# Tuning a nanobody against a tetratricopeptide repeat protein

The target is a tetratricopeptide repeat protein from the TACK group.

Target sequence: MSLPEIVSLINRGEYGTAINIMEKIVKDKSKPVKERLDYCVWIAECYKKMNDLKSGGDWYLEAVKIVLSQDIDLRLKAKQALPYCEKALENYREGGDALDVMEAVKLKQRLQELSK

Starting nanobody, numbered sequentially like the target: QVQLQESGGGLVMTGGSLRLSCAVSGRTARLFLVAWFRQAPGKEREFVSGMDLIDDSTYSADSVKDRFTISRDKTKNTVYLQMNSLKPEDTAVYYCAAGNSVDVSGIGRPSEYDYWGQGTQVTVSS

A model of the two together, with the target as the first chain:
């Protein structure tokens, strides 16, 4: 499935279909990490359009996991993961519950410590 | 929001083997560490083996590192503990635990784990 086809689905409001396709790409470890991360963000933004901020937050945390799975220096990947963790926290504050927020804050603090 | 369920415990003779399973369900996106702990009657809960879910690195207590192996099946969200060459001192309730810490320096501390199973009994007899 090509990016123009995914964008067409999103523009028509067919978010569930677009998410299903993008999720397969995210889970395909043969794809470049940058591409998988970009699709995590697009999935999360689709969930935001659907007013499902819990799922949106969870997909930003999936991006955190993909960043941290790279075979590079821990400090560097913790720095790269922080923006995704911030977006997860933003989503949880908007539409998650208190536990979602608390756990994302804990993760953010841990990533900040590791990134020093 | 996360549920852990252990299985596979039981009675086994010295020198035998068991494989414990931990089914992990619910909202697992926030989990970055998983571990097995054990507690014998009258003793403190102790770390057995753990895994960093980011890169699948494993860590084990010195007393078990040549005999026990932690592993997982990502497709089933299931964590395993393969226990070989069992000894009577391995007799304990075994607990599966999971948490959202990303730094493995605390992998052996129970306080780093937010979710715990009910435990499964392992009894090793002579």
């Amino acid at each position: 499935m090509s990016l123009p086809e995914i964008v067409s689905l999103i523009n028509r409001g067919e978010y569930g279909t677009a998410i299903n396709i993008m999720e397969k790409i995210v889970k395909d470890k043969s794809k470049p990490v940058k591409e998988r991360l970009d699709y995590c963000v697009w999935i999360a933004e689709c969930y935001k359009k659907m007013n499902d901020l819990k799922s949106g937050g969870d997909w930003y945390l999936e991006a955190v996991k993909i960043v941290l799975s790279q075979d590079i220096d821990l400090r560097l990947k913790a720095k790269q993961a922080l923006p995704y963790c911030e977006k997860a926290l933003e989503n949880y504050r908007e539409g998650g519950d208190a536990l979602d927020v608390m756990e994302a804050v804990k993760l953010k603090q841990r990533l900040q410590e590791l990134s020093k | 929001q996360v549920q852990l369920q252990e299985s596979g415990g039981g009675l086994v003779m010295t020198g035998g083997s068991l494989r414990l399973s931990c089914a992990v369900s619910g909202r697992t996106a926030r989990l970055f560490l998983v571990a097995w702990f054990r507690q014998a009657p009258g003793k403190e809960r102790e770390f057995v083996s753990g895994m960093d879910l980011i890169d699948d690195s494993t860590y084990s207590a010195d007393s078990v590192k040549d005999r026990f192996t932690i592993s997982r099946d990502k497709t089933k969200n299931t964590v395993y503990l393969q226990m070989n060459s069992l000894k009577p001192e391995d007799t304990a309730v075994y607990y599966c635990a999971a948490g959202n810490s990303v730094d493995v320096s605390g992998i052996g501390r129970p306080s780093e784990y937010d979710y715990w199973g009910q435990g499964t009994q392992v009894t090793v007899s002579s």

All structures and binding effects here are computed predictions, and none has been tested experimentally.

## Round 1: positions 32 and 54

With F to K at position 32 and I to L at position 54, is the nanobody a stronger binder or a weaker one? A far weaker one, by prediction. In the starting design, our first parent, F32 in CDR1 rests against the target's K65 and L107, while I54 in CDR2 only grazes target L68. The variant has no reliable pose. A positive charge beside K65 could be unfavorable, but the two substitutions cannot be separated.

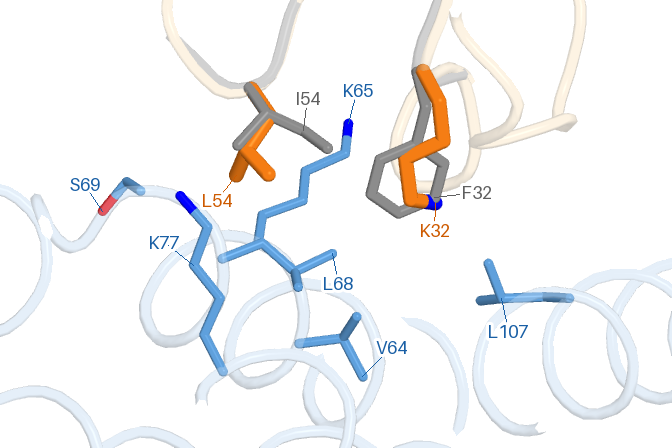
F to K at 32 and I to L at 54, overlaid on the parent's pose near target V64, K65, L68 and L107, with old side chains gray, new ones orange and target residues blue. Dashes in these pictures mark polar contacts in a single prediction; some don't hold up in repeat predictions, and the text doesn't count them.

## Round 2: positions 101 and 106

Do S to H at position 101 and G to P at position 106 strengthen, weaken or preserve binding? They strengthen it, by this estimate, and the variant becomes the parent. Neither CDR3 position touches the target steadily, before or after. Elsewhere, the nanobody's A29, I54 and V102 gain packing against target E62, S69 and L68, respectively. The benefit may be indirect, and neither substitution can claim it alone.

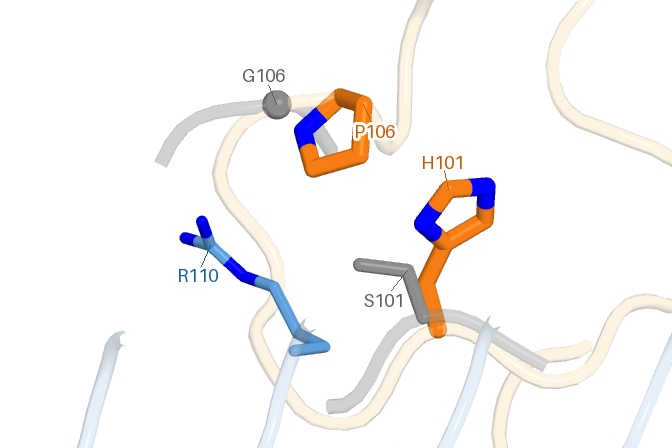
S to H at 101 and G to P at 106, with target R110.

## Round 3: position 32

What does F to I at position 32 do to binding? It sharply weakens predicted binding. The parent's F32 lies against target V64, K65 and L107, whereas the variant finds no convincing placement. Isoleucine is also hydrophobic, so the ring's size and flat shape probably matter.

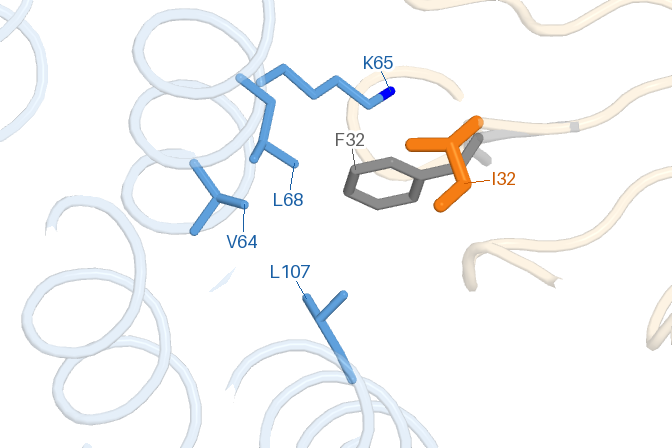
F to I at 32, overlaid on the parent's pose beside target V64, K65, L68 and L107.

## Round 4: positions 114 and 115

Do D to N at position 114 and Y to K at position 115 make a weaker binder? Yes, weaker in the model. In the parent's CDR3, D114 sits near the like-charged target E103, and Y115 hydrogen-bonds to and leans on that glutamate. Neither replacement keeps a steady contact, and the pose shifts. Any relief of repulsion seems outweighed, even with a new salt bridge from nanobody D52 to target R110.

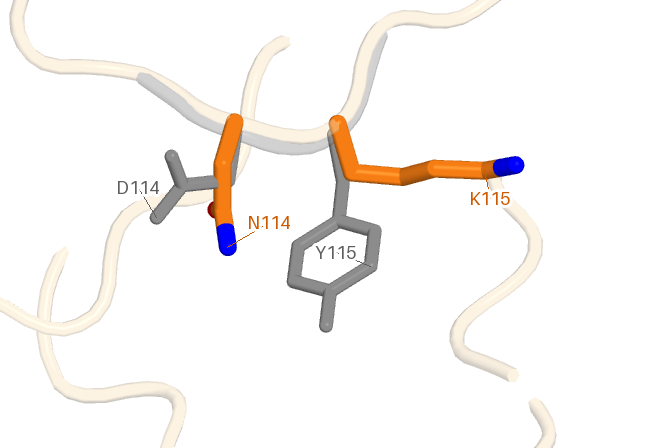
D to N at 114 and Y to K at 115, with the parent overlaid on the new pose.

## Round 5: position 115

Which better describes Y to R at position 115, stronger or weaker than the parent? Weaker, the prediction says. Arginine forms a salt bridge with target E103, but the tyrosine's hydrogen bond and packing go, as does nanobody R30's packing on E103. An opposite charge apparently cannot replace the ring's fit.

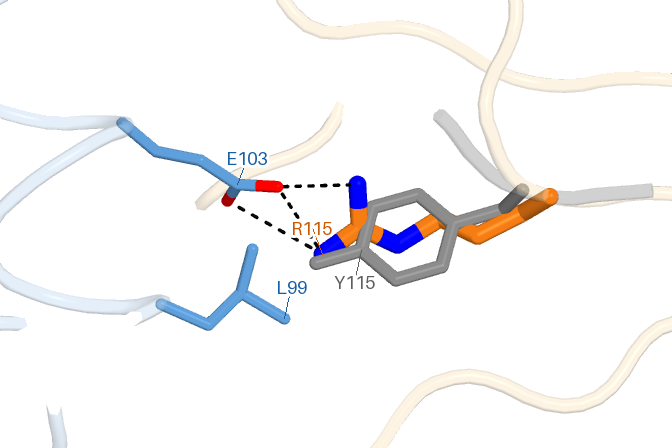
Y to R at 115, with target L99 and E103.

## Round 6: position 29

What is the best estimate for A to L at position 29: binding strengthened, weakened or preserved? Roughly preserved, by this estimate, so the parent stays. This CDR1 residue keeps its backbone hydrogen bond to target K65 and its contact with D58, while trading E62 for W59. Losses elsewhere, including nanobody T28's backbone bond to K65, may offset anything the larger side chain adds.

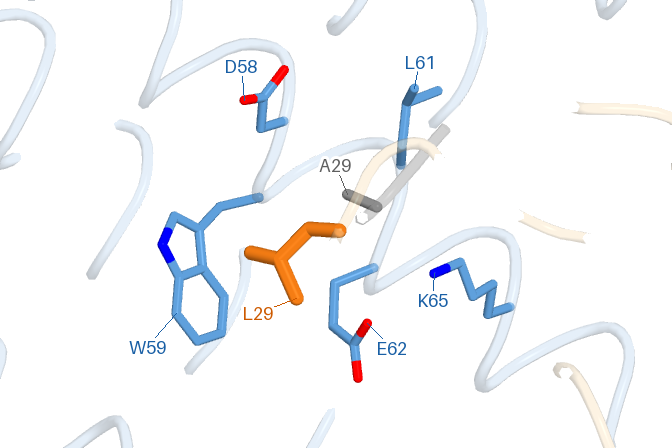
A to L at 29, with target D58, W59, L61, E62 and K65.

## Round 7: position 32

How does F to E at position 32 affect binding? Predicted binding falls steeply, and no dependable pose emerges. Glutamate could in principle pair with target K65, but the parent's ring also covers V64 and L107. This patch appears to want a broad nonpolar surface against those residues and the lysine's hydrocarbon stem.

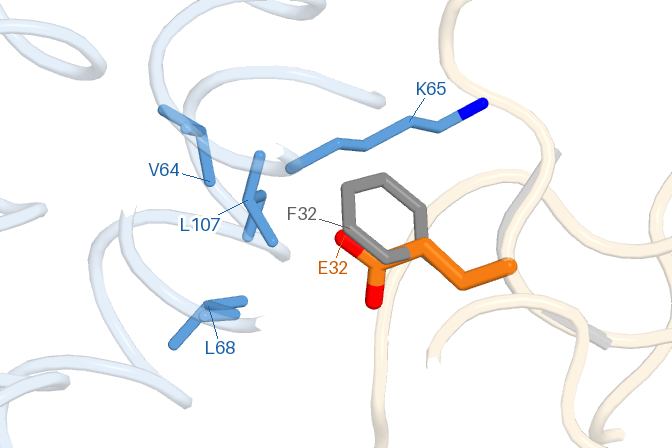
F to E at 32, overlaid on the parent's pose near target V64, K65, L68 and L107.

## Round 8: positions 30 and 31

Is the nanobody a weaker binder with R to S at position 30 and L to F at position 31? Yes, much weaker by prediction, with no trustworthy pose. In the parent's CDR1, R30 forms salt bridges with target D100 and E103, and L31's backbone hydrogen-bonds to K65. Serine cannot supply that charge, though the added bulk at 31 may also contribute.

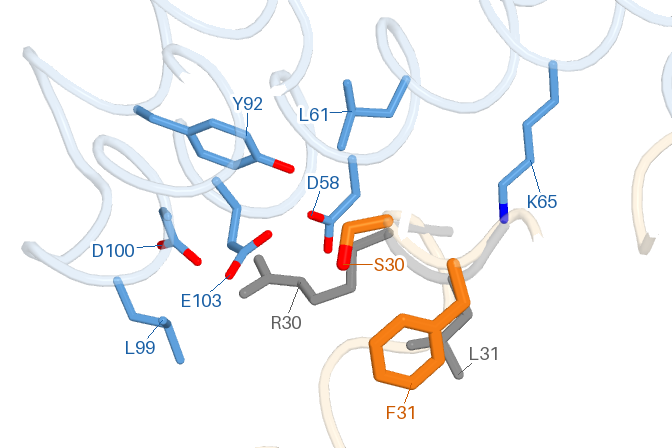
R to S at 30 and L to F at 31, with target residues including K65, D100 and E103.

## Round 9: positions 30 and 54

Does pairing R to S at position 30 with I to V at position 54 give a stronger binder or a weaker one? A much weaker one, as modeled. S30 still touches target E103, but the salt bridges to D100 and E103 vanish. V54 keeps isoleucine's contacts with target L68 and S69 while losing K65. Both variants carrying S30 fare badly, which points toward the arginine without isolating it.

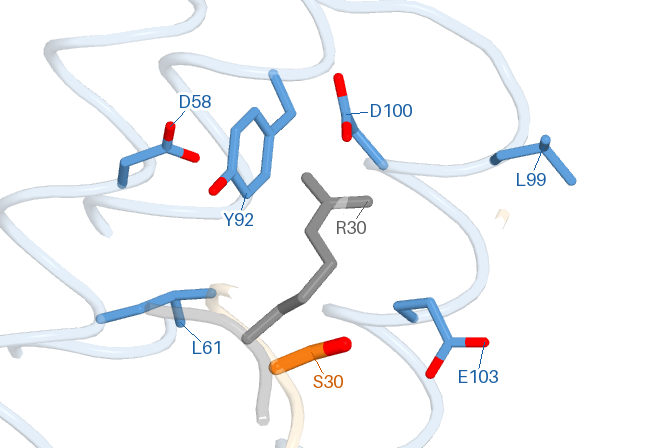
R to S at 30, with target residues including D58, D100 and E103.

## Round 10: positions 29 and 32

Would A to G at position 29 with F to L at position 32 strengthen, weaken or preserve binding? Weaken it greatly, by this estimate, leaving the pose uncertain. The parent's A29 nestles against target D58 and E62, and F32 against V64, K65 and L107. Glycine removes a methyl group and may loosen CDR1, while leucine lacks the ring. Either could be responsible.

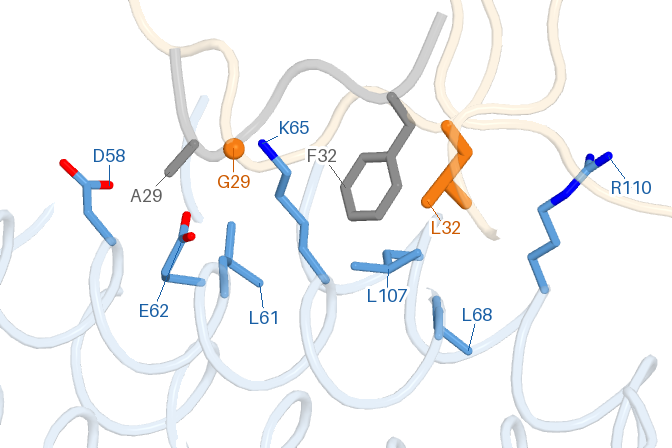
A to G at 29 and F to L at 32, with target residues including D58, E62, K65 and L107.

## Round 11: position 100

What happens to binding with N to G at position 100? It weakens in the prediction. The parent's N100, in CDR3, hydrogen-bonds to the backbone of target E103, which glycine merely brushes. The pose shifts, and nanobody Q1 loses its hydrogen bond to target D97. The asparagine probably helps hold the loop in position.

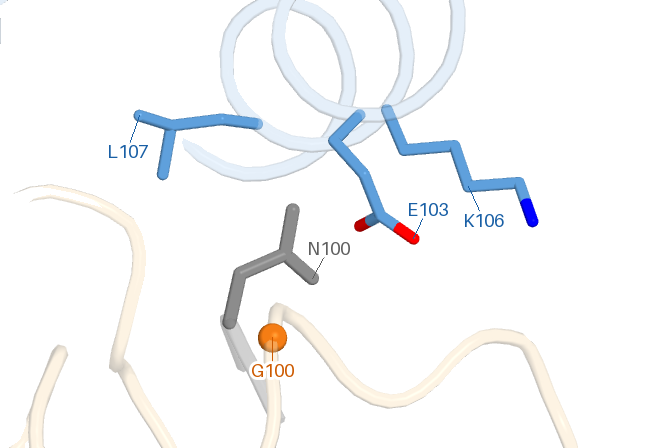
N to G at 100, with target E103, K106 and L107.

## Round 12: position 31

Does L to A at position 31 make this a weaker binder? Not weaker, just about equivalent in the model, and the parent is retained. Both residues hydrogen-bond to target K65 through their backbone, which likely explains why the leucine side chain is dispensable.

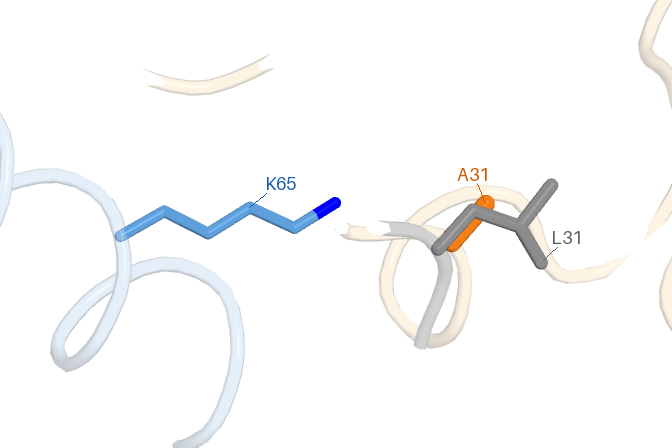
L to A at 31, with target K65.

## Round 13: position 108

Is the variant with G to P at position 108 stronger or weaker than the parent? Far stronger, by prediction, and it becomes the new parent. Neither residue makes steady contact with the target, so direct contacts do not explain the gain. Proline restricts the backbone and may hold CDR3 in a shape that suits binding.

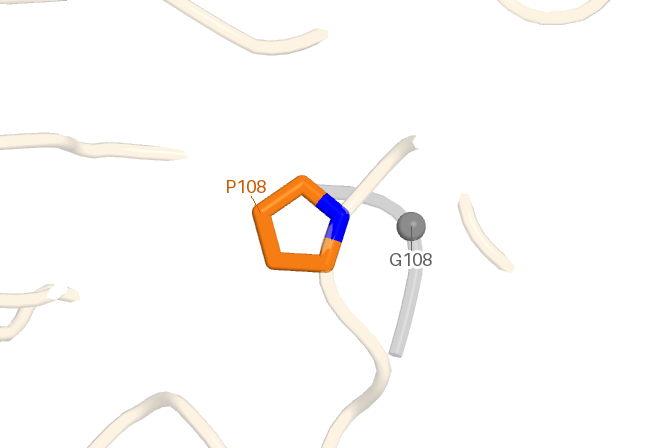
G to P at 108, with the previous parent overlaid on the new pose.

## Round 14: position 101

Should we expect H to Q at position 101 to strengthen, weaken or preserve binding? Weaken it substantially, by this estimate. In the current parent, H101 hydrogen-bonds to target R110 and lies against it. Glutamine makes no lasting contact, and nanobody F32 also loses touch with target L68. Glutamine can form hydrogen bonds too, so the histidine's flat ring may be what suits the arginine.

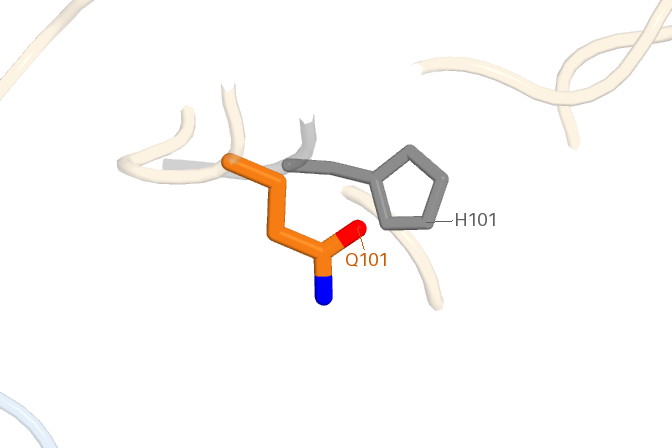
H to Q at 101, with the parent overlaid on the new pose.

## Round 15: position 27

What does R to L at position 27 do to binding? It severely weakens predicted binding, and the model cannot place the variant with confidence. The parent's R27, in CDR1, forms salt bridges with target D58 and D100 while resting against the like-charged K54. Leucine removes that possible repulsion, but the lost salt bridges seem to matter much more.

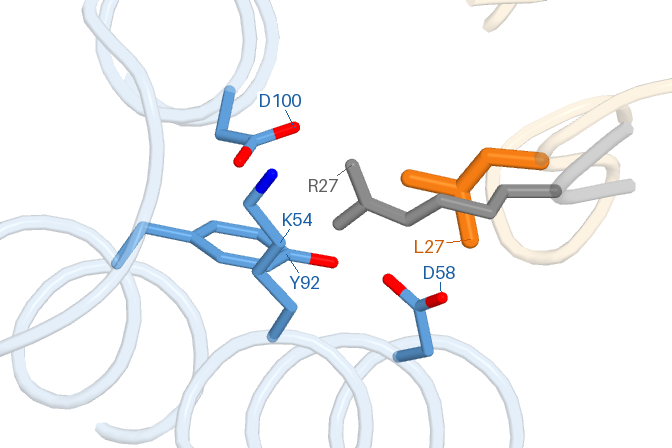
R to L at 27, overlaid on the parent's pose with target K54, D58, Y92 and D100.

## Round 16: position 54

Might I to N at position 54 make a weaker binder? Yes, a far weaker one in the model. Isoleucine sits against target K65, L68 and S69, and asparagine keeps K65 and L68 but loses S69. Nanobody R30 also loses its salt bridge to target D58. A polar amide is probably a poor partner for L68 and the stem of K65.

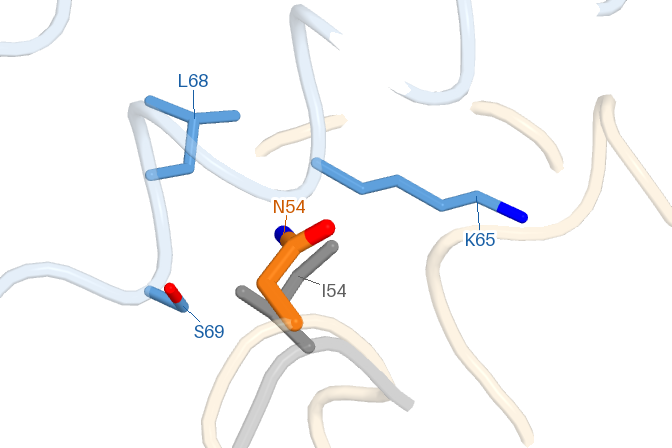
I to N at 54, with target K65, L68 and S69.

## What this target wants from a binder

The best design comes from round 13 and is predicted to bind far better than the start, with a confidently modeled interface. It carries S to H at position 101, G to P at position 106 and G to P at position 108.

Final sequence: QVQLQESGGGLVMTGGSLRLSCAVSGRTARLFLVAWFRQAPGKEREFVSGMDLIDDSTYSADSVKDRFTISRDKTKNTVYLQMNSLKPEDTAVYYCAAGNHVDVSPIPRPSEYDYWGQGTQVTVSS

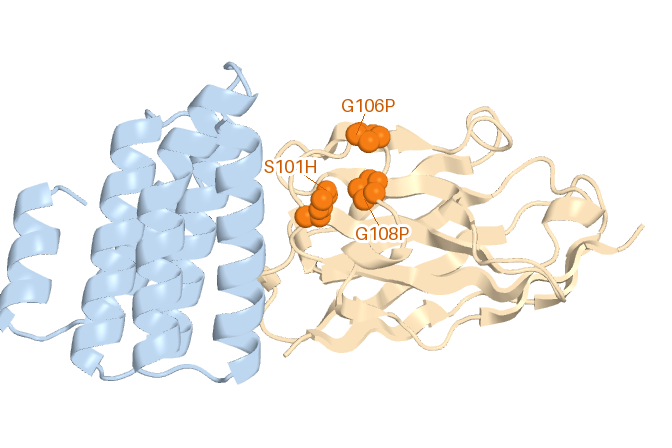
The final complex, with the target pale blue, the nanobody pale orange and side chains that differ from the start as orange spheres.

The predictions favor positive charge facing the target's acidic D58, D100 and E103, supplied by nanobody R27 and, on less direct evidence, R30. Next to this, the target's V64, K65, L68 and L107 suit an aromatic ring at nanobody position 32, with isoleucine at 54 alongside. The CDR1 backbone also hydrogen-bonds to target K65, and the models tolerate leucine at 29 or alanine at 31, though neither brings a gain.

In CDR3, the predictions favor N100 and Y115 against target E103, and the H101 ring against target R110. They also favor proline at 108, presumably for loop shape, while proline at 106 is never tested alone.

By these estimates, avoid removing the CDR1 arginines, replacing F32 with an aliphatic or charged residue, putting a polar amide at 54, or giving up the side chains at 100 and 101. Even a new salt bridge, as arginine at 115 shows, may be worth less than a ring that already fits.